User: The target is a DUF779 domain-containing protein, or possibly one domain of it, and the binder is an 86-residue minibinder.

Target sequence: MPEDVARVAITDQAQHMLEGLIRRHGAVMFHQSGGCCDGSSPMCYPRGEFRVGASDVLLGTVADDTPFWMSADQYEYWKHTHLTVDVVPGRGSGFSLEAPEGVRFLIRSRLLTDEEFTRLESAPPPRTGADLE

Starting binder sequence: GPDVEQQPITPGARQRLLTIFRKTRREYRGVRADPHPGSPEGRAKKAFALLVMDIFLALSAVFSEDPQIRDLRRRVRRWRADLLAQ

Folding the sequences together gives this model.
């Protein structure tokens, strides 16, 4: 259902940056594998270049069609939260697509509300890398 | 600003925060029990525990007027200070 609760969203500023990256590089993806907190930075890669692991979790999609992946270890902490991809000035990783633009993507987080959590717990669990082979 | 707009906590939110707190405590205890804390693996375990503590403190900040949440936050801050002093 299109009205299902999303685990991940994106701010207008981050979406604008992301759309620019897509125009330059084609389809992209996010992956959160290290650092697991509010303010941490996911990597932004060209889609297909980074191989997601079989146990990596597809948390959701942002900006229509950009997948946000995370490691299973991260998902054990983040499954209780709603995440928002934002963008700020600063130095990102040299391997992340936004870094040449002088910005970095980052995660902002909050606890899921009771209603959100109940709806997500009654829905199928997120797909994994094994499901998308 | 340091002041986070406060929210009353529900039983469900309390239970989810307690779940995160217990995982945070597990990570802390794992660092304390590590026989090789100076190894690359030991340093990574410590860094992860500190990050999970920061997650708990960020998520719980809007409920910090609740006496039980305030106590849990104080305990996590104490563990964090302990790891940083190592």
């Amino acid at each position: 259902m299109p009205e299902d609760v999303a685990r991940v969203a994106i701010t207008d500023q981050a979406q604008h940056m992301l759309e620019g990256l897509i125009r330059r590089h084609g389809a992209v993806m996010f992956h959160q594998s290290g650092g697991c907190c509010d303010g941490s930075s996911p990597m932004c890669y060209p889609r297909g270049e980074f191989r997601v692991g079989a146990s990596d979790v597809l948390l959701g999609t942002v900006a229509d069609d950009t997948p946000f992946w995370m490691s299973a270890d991260q998902y054990e902490y983040w499954k209780h939260t709603h995440l928002t991809v934002d963008v700020v000035p600063g130095r990102g990783s040299g391997f992340s697509l936004e870094a040449p633009e002088g910005v970095r993507f980052l995660i902002r987080s909050r606890l899921l509300t009771d209603e959100e959590f109940t709806r997500l717990e009654s829905a199928p669990p997120p797909r994994t890398g094994a499901d998308l082979e | 600003g340091p002041d986070v707009e406060q929210q009353p906590i529900t039983p469900g939110a309390r239970q989810r925060l307690l779940t995160i707190f217990r995982k945070t405590r597990r990570e802390y205890r794992g660092v304390r029990a590590d026989p090789h804390p100076g190894s690359p693996e030991g340093r990574a375990k410590k860094a992860f525990a500190l990050l999970v503590m920061d997650i708990f403190l960020a998520l719980s900040a809007v409920f910090s007027e609740d006496p039980q949440i305030r106590d849990l936050r104080r305990r996590v801050r104490r563990w964090r200070a302990d790891l940083l002093a190592q």

What is the site like?

Reply: All structures and binding outcomes here come from computation, not measurement. The target offers a helical patch with Glu76, Tyr77, Trp78 and His80, strand residues including Thr81 and Ser109 to Leu111, another helix bearing Asp114 and Phe117, and a loop around Gly35. The binder meets them mainly with its first two helices.

User: The first trial is Leu59Arg, in the binder's second helix, where leucine rests against target Thr81 and Arg110. Does the variant retain, exceed or fall short of the starting design's binding?

Reply: It is predicted to fall far short, with no reliable binding pose. Arginine probably brings an unwelcome positive charge beside target Arg110. The starting design remains the baseline.

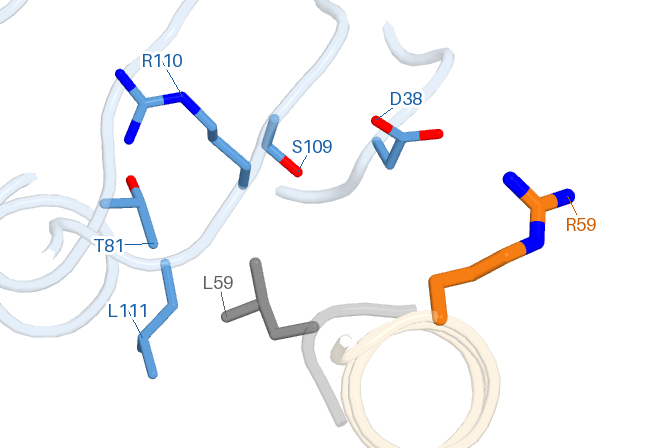
Leu59Arg overlaid on the earlier pose near target Thr81 and Arg110, with the old side chain gray, the new one orange and target residues blue. Only one of the repeated predictions is pictured each time, with dashes for its possible hydrogen bonds; the description keeps to bonds found in a majority of the models.

User: Next is Lys23Leu/Asp54Phe/Ile55Leu. In the binder's first helix, Lys23 forms a salt bridge with target Glu76, touches Tyr77 and lies near Lys79. In the second, Asp54 grazes target Cys37, and Ile55 meets target Cys36 and Trp78. Does this variant retain less affinity than the baseline?

Reply: No, it is predicted to hold more, and all three changes carry forward. Binder Leu23 lies against target Glu76 and Tyr77, Leu55 keeps target Trp78, and Phe54 has no steady partner. Binder Arg26 now bridges to target Glu76, and Leu51 reaches target Gly39. Removing repulsion from target Lys79 may help, but no single change can take the credit.

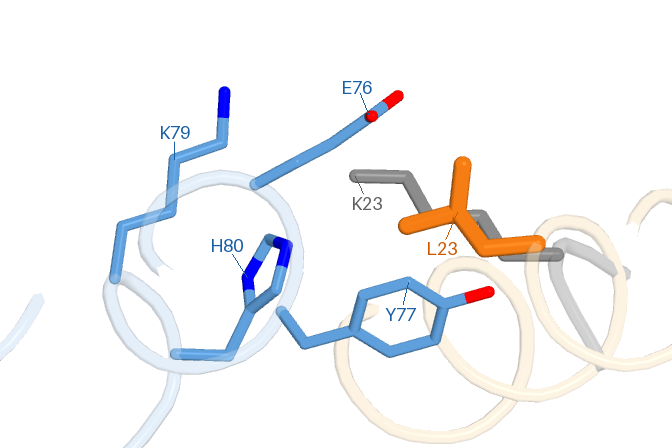
Lys23Leu beside target Glu76, Tyr77 and Lys79.

User: Binder Ile20, in the first helix, leans on target His80. Is Ile20Phe affinity-enhancing, affinity-reducing or affinity-neutral?

Reply: Strongly affinity-reducing, by prediction, so Ile20 stays. No dependable pose emerges, perhaps because the rigid aromatic ring is too large for the space isoleucine fills.

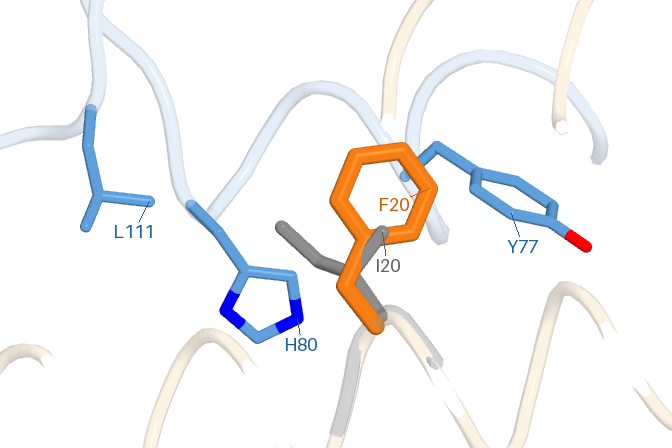
Ile20Phe overlaid on the earlier pose near target Tyr77 and His80.

User: Binder Arg16, also in the first helix, forms a salt bridge with target Asp114, hydrogen-bonds to the Leu112 backbone and touches Phe117. How does Arg16Asn affect the thermodynamic favourability of binding?

Reply: Predicted favourability goes down sharply, and the change is dropped. The binder cannot be placed reliably. Asparagine is neutral and probably too short to span those partners.

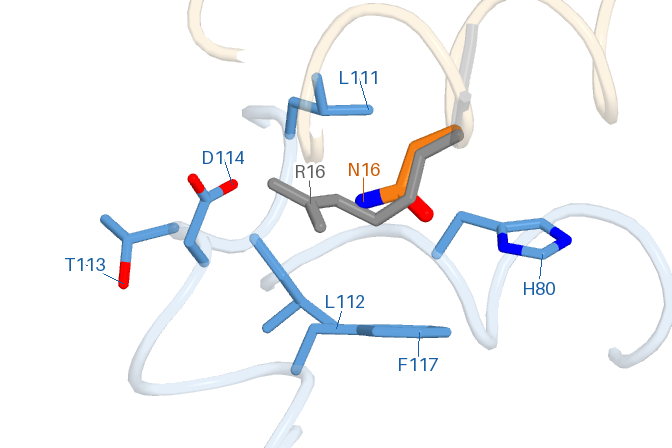
Arg16Asn overlaid on the earlier pose near target Leu112 and Asp114.

User: Can Arg16Met, replacing that same partner of target Asp114 and Phe117, be regarded as beneficial for engaging the target?

Reply: No, it is predicted to be highly detrimental, with no trustworthy pose, so Arg16 stays. Methionine is long and flexible but lacks arginine's charge and hydrogen-bond donors, suggesting that packing alone is insufficient.

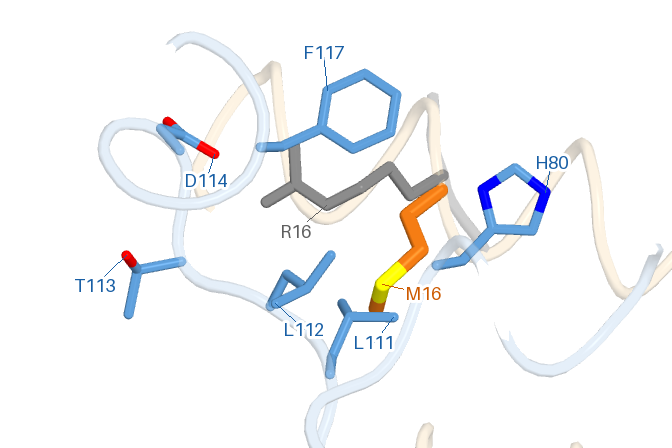
Arg16Met overlaid on the earlier pose near target Asp114 and Phe117.

User: Binder Thr19, in the first helix, touches target His80. Help me understand how Thr19Ile affects recognition of the target.

Reply: Predicted recognition suffers greatly, so Thr19 stays. No clear pose forms. Losing the hydroxyl or adding bulk might matter, but the contacts do not explain so large an effect.

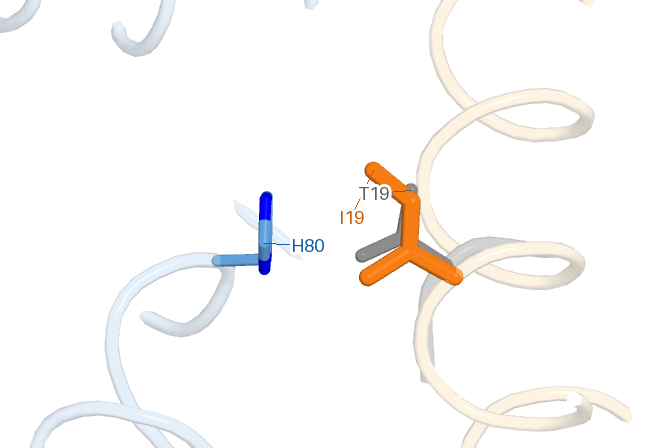
Thr19Ile beside target His80.

User: Thr10, in the loop before the binder's first helix, hydrogen-bonds to target Asp114. Does Thr10Asn retain, exceed or fall short of the baseline's binding?

Reply: It falls far short in the prediction and is set aside, its placement uncertain. Asparagine can also donate hydrogen bonds, so threonine's particular reach and shape may be what counts.

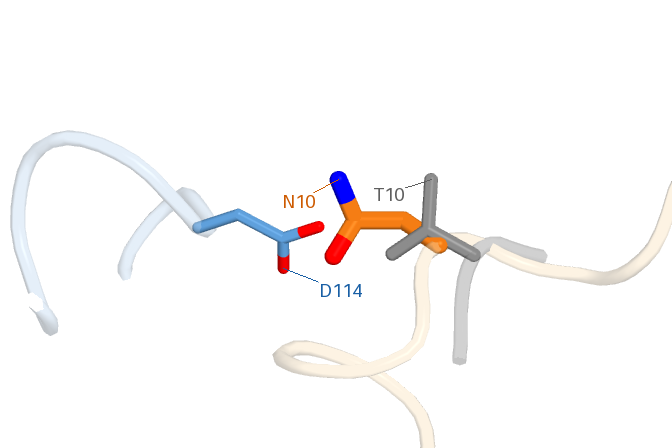
Thr10Asn overlaid on the earlier pose near target Asp114.

User: Arg16Gln replaces the binder's link to target Leu112, Asp114 and Phe117. Does it retain less affinity than the baseline?

Reply: Yes, its predicted affinity is far lower, and the baseline stands. No convincing pose appears. Glutamine reaches further than asparagine, but a neutral amide seems unable to replace arginine's charged tip.

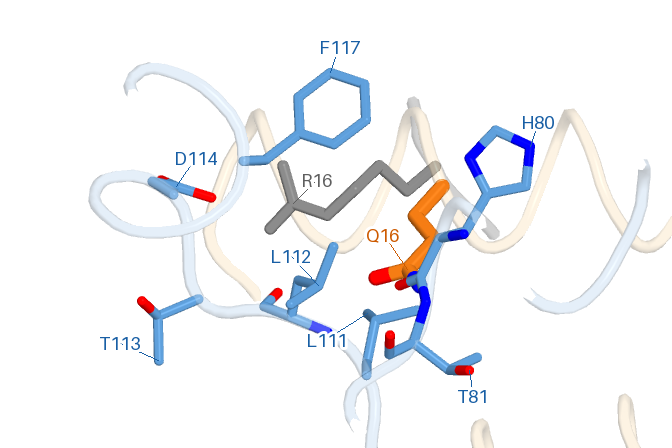
Arg16Gln overlaid on the earlier pose near target Leu112 and Asp114.

User: How would you categorise Arg16Thr, at the same position facing target Asp114: enhancing, reducing or neutral for affinity?

Reply: Greatly reducing, as computed, so it is not kept. The pose is unresolved, and a short, branched side chain probably cannot reach arginine's partners.

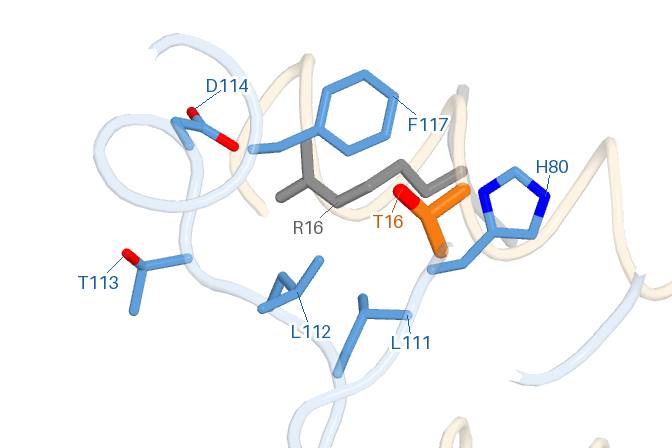
Arg16Thr overlaid on the earlier pose near target Asp114 and Phe117.

User: Binder Glu27, in the first helix, only brushes target Tyr77. How is the favourability of binding affected by Glu27Asp?

Reply: It is predicted to go up, and Asp27 joins the baseline. It hydrogen-bonds to target Tyr77, which binder Leu55 now also touches. The charge is unchanged, so the shorter side chain probably positions its carboxylate better.

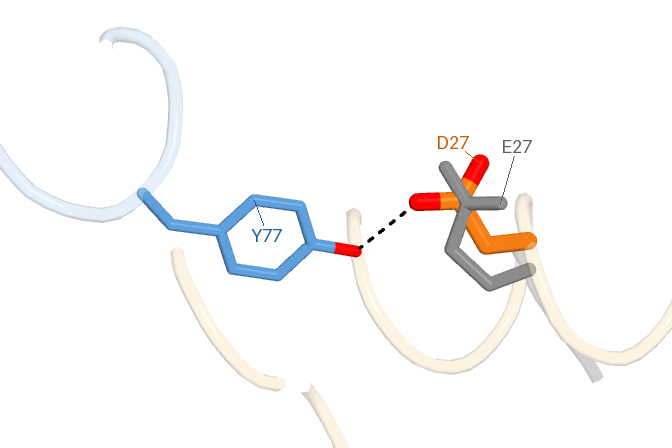
Glu27Asp beside target Tyr77.

User: Binder Arg16 lies against target Phe117 while bonding to Leu112 and Asp114. Is Arg16Leu beneficial for engagement?

Reply: No, it is modelled as severely detrimental and is discarded. There is no credible pose. Leucine could suit an aromatic neighbour, but apparently cannot make up for the polar bonds.

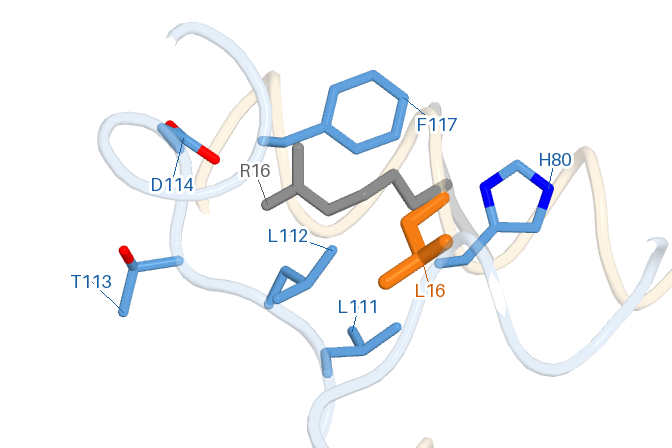
Arg16Leu overlaid on the earlier pose near target Leu112 and Phe117.

User: I wonder what Arg16Glu, at the binder's salt bridge to target Asp114, does to recognition.

Reply: Recognition is expected to suffer badly, so Arg16 remains. The binder finds no reliable placement, plausibly because an attraction to target Asp114 becomes a repulsion.

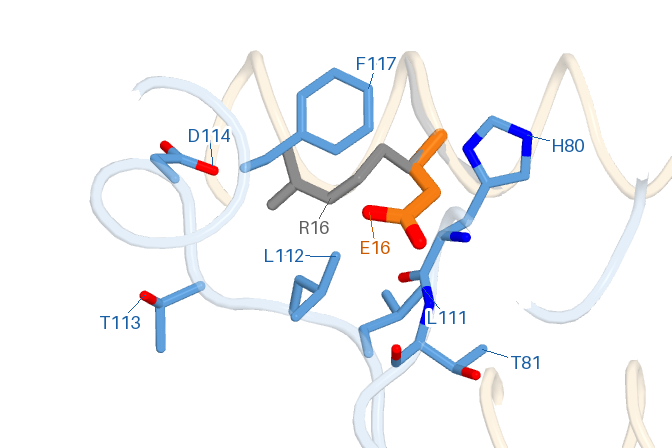
Arg16Glu overlaid on the earlier pose near target Asp114.

User: Binder Ala58, in the second helix, has no lasting target contact. Does Ala58Glu retain, exceed or fall short of the baseline's binding?

Reply: It is predicted to exceed it and becomes the baseline. Glu58 has no steady partner either, although binder Phe48 gains contact with target Gly34. The contacts leave the improvement largely unexplained.

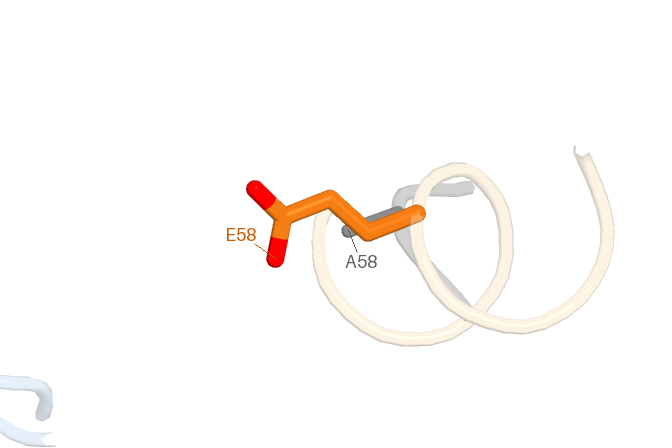
Ala58Glu, with no target residue near enough to draw.

User: Next is Arg16Met/Arg26Val/Leu59Tyr. Binder Arg16 holds target Leu112, Asp114 and Phe117; Arg26, in the first helix, pairs with target Glu76; and Leu59 covers target Thr81 and Ser109 to Leu111. Does the variant retain less affinity?

Reply: Yes, far less by prediction, and none of the changes is kept. No dependable pose results. Arg16Met alone was already very damaging, so this says little about the other two.

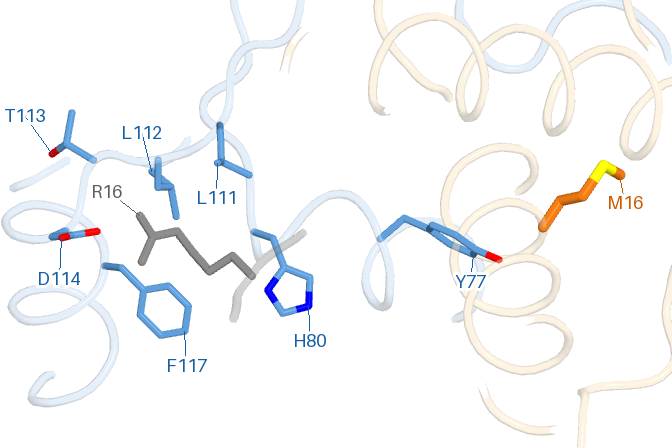
Arg16Met overlaid on the earlier pose near target Leu112, Asp114 and Phe117.

User: Binder Phe54, in the second helix, makes no consistent target contact. Categorise Phe54Asp, which restores the starting residue: enhancing, reducing or neutral?

Reply: Affinity-enhancing in the prediction, and it carries forward. Asp54 also lacks a steady partner, but binder Glu58 now rests on target Ser109 and hydrogen-bonds to its backbone. Asp54, a helical turn away, may nudge that like-charged side chain toward the target. This suggests Phe54 was not what helped in the earlier combination.

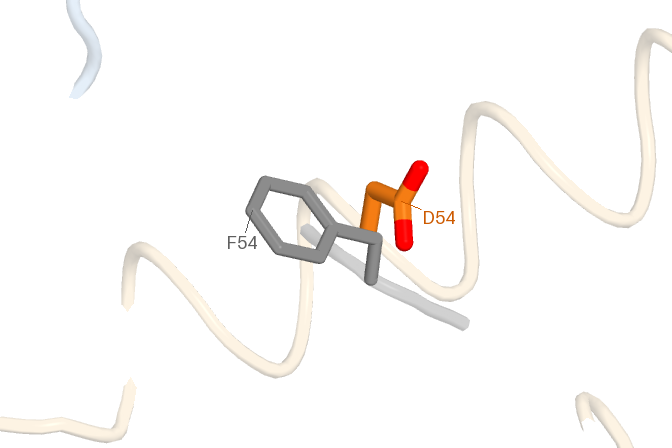
Phe54Asp, with no target residue near enough to draw.

User: Binder Leu23 touches target Glu76 and Tyr77, with a backbone hydrogen bond to the latter. How does Leu23Ala affect the favourability of binding?

Reply: It is predicted to be essentially unaffected, so the baseline keeps Leu23. Alanine loses target Glu76 but preserves both the packing and the backbone bond with Tyr77, so a large side chain seems unnecessary.

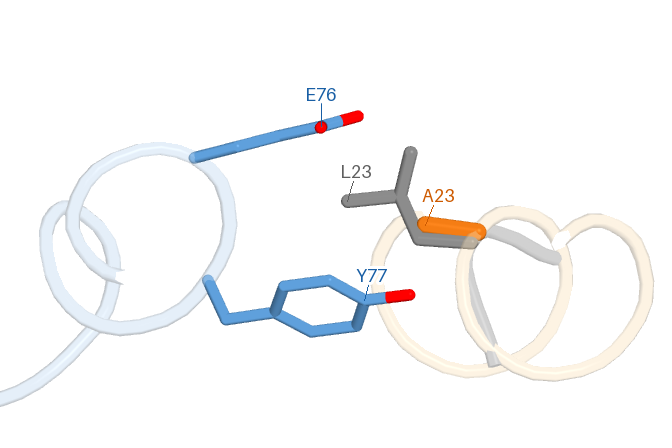
Leu23Ala beside target Glu76 and Tyr77.

User: In the binder's first helix, Leu17 meets target Leu111, and Leu23 meets target Glu76 and Tyr77. In the second, Leu51 meets target Trp78. Can Leu17Val/Leu23Tyr/Leu51Asp be regarded as beneficial?

Reply: No, it is predicted to be very detrimental, and the baseline stands. Val17 scarcely reaches target Leu111, Tyr23 keeps leucine's contacts, and Asp51 trades target Trp78 for Gly35 and Cys36, hydrogen-bonding to the Gly35 backbone. The pose shifts: binder Glu58 and Leu59 lose target Ser109, while contacts form with target His80 and Cys37. Poorer hydrophobic packing is a plausible cause, though the changes cannot be separated.

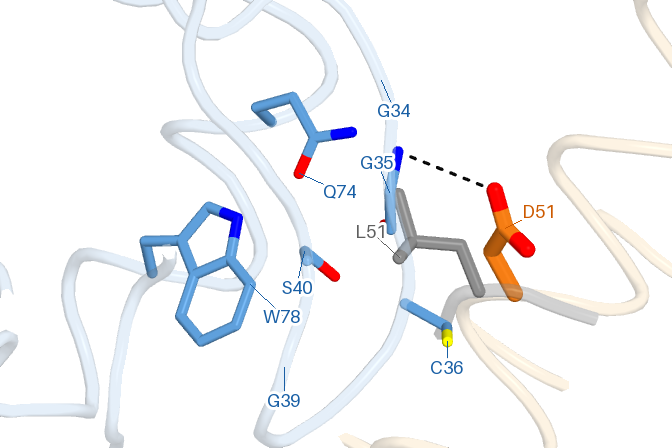
Leu51Asp beside target Gly35, Cys36 and Trp78.

User: Binder Leu59 sits against target Thr81, Ser109, Arg110 and Leu111. Help me understand the effect of Leu59Asn on recognition.

Reply: Predicted recognition suffers, so Leu59 stays. Asparagine hydrogen-bonds to target Ser109 and the backbones of Arg110 and Leu111, and still lies against Arg110. However, packing is lost between binder Leu51 and target Trp78, and between binder Glu58 and target Ser109. The new bonds probably do not repay the cost of stripping water from an amide and giving up leucine's fit.

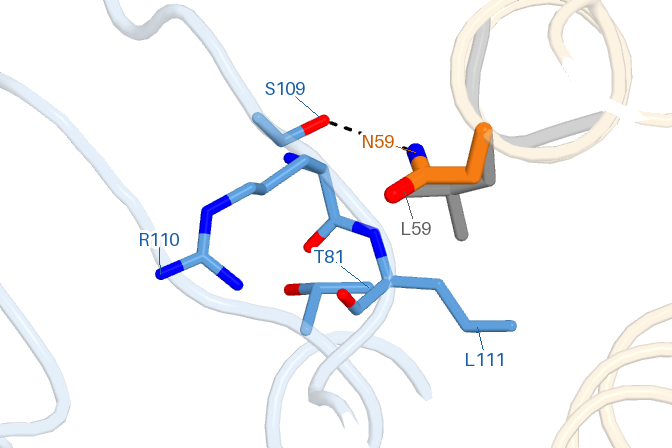
Leu59Asn beside target Thr81, Ser109, Arg110 and Leu111.

User: Which design is best overall?

Reply: The one carrying Lys23Leu/Glu27Asp/Ile55Leu/Ala58Glu. Its predicted binding is far better than the starting design's, and its interface is modelled with confidence.

Final binder sequence: GPDVEQQPITPGARQRLLTIFRLTRRDYRGVRADPHPGSPEGRAKKAFALLVMDLFLELSAVFSEDPQIRDLRRRVRRWRADLLAQ

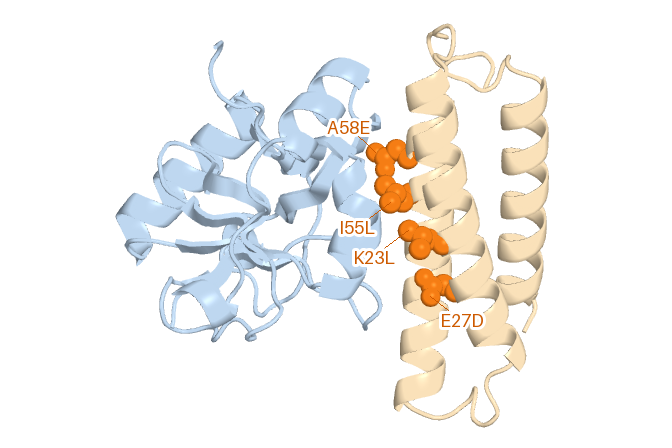
The final complex, with the target pale blue, the binder pale orange and side chains that differ from the start as orange spheres.

User: What does this target want from a binder?

Reply: The predictions favour precise polar contacts around target Asp114, supplied by binder Thr10 and Arg16. Every replacement tried for that arginine, whether polar, hydrophobic or acidic, fares far worse.

Across the middle, they favour aliphatic side chains: binder Ile20 against target Tyr77 and His80, and Leu59 against target Thr81 and Ser109 to Leu111. The best design also sets binder Leu17 on target Leu111, and Phe48, Leu51, Val52 and Leu55 around target Tyr77 and Trp78, though none of these is tested alone.

At the edges, they favour binder Asp27 for target Tyr77 and acidic residues at 54 and 58, with Arg26 pairing with target Glu76. Binder position 23 accepts leucine or alanine.

They argue against phenylalanine at binder position 20, isoleucine at 19, asparagine at 10, and arginine or asparagine at 59, where extra hydrogen bonds appear to be a poor trade for hydrophobic packing.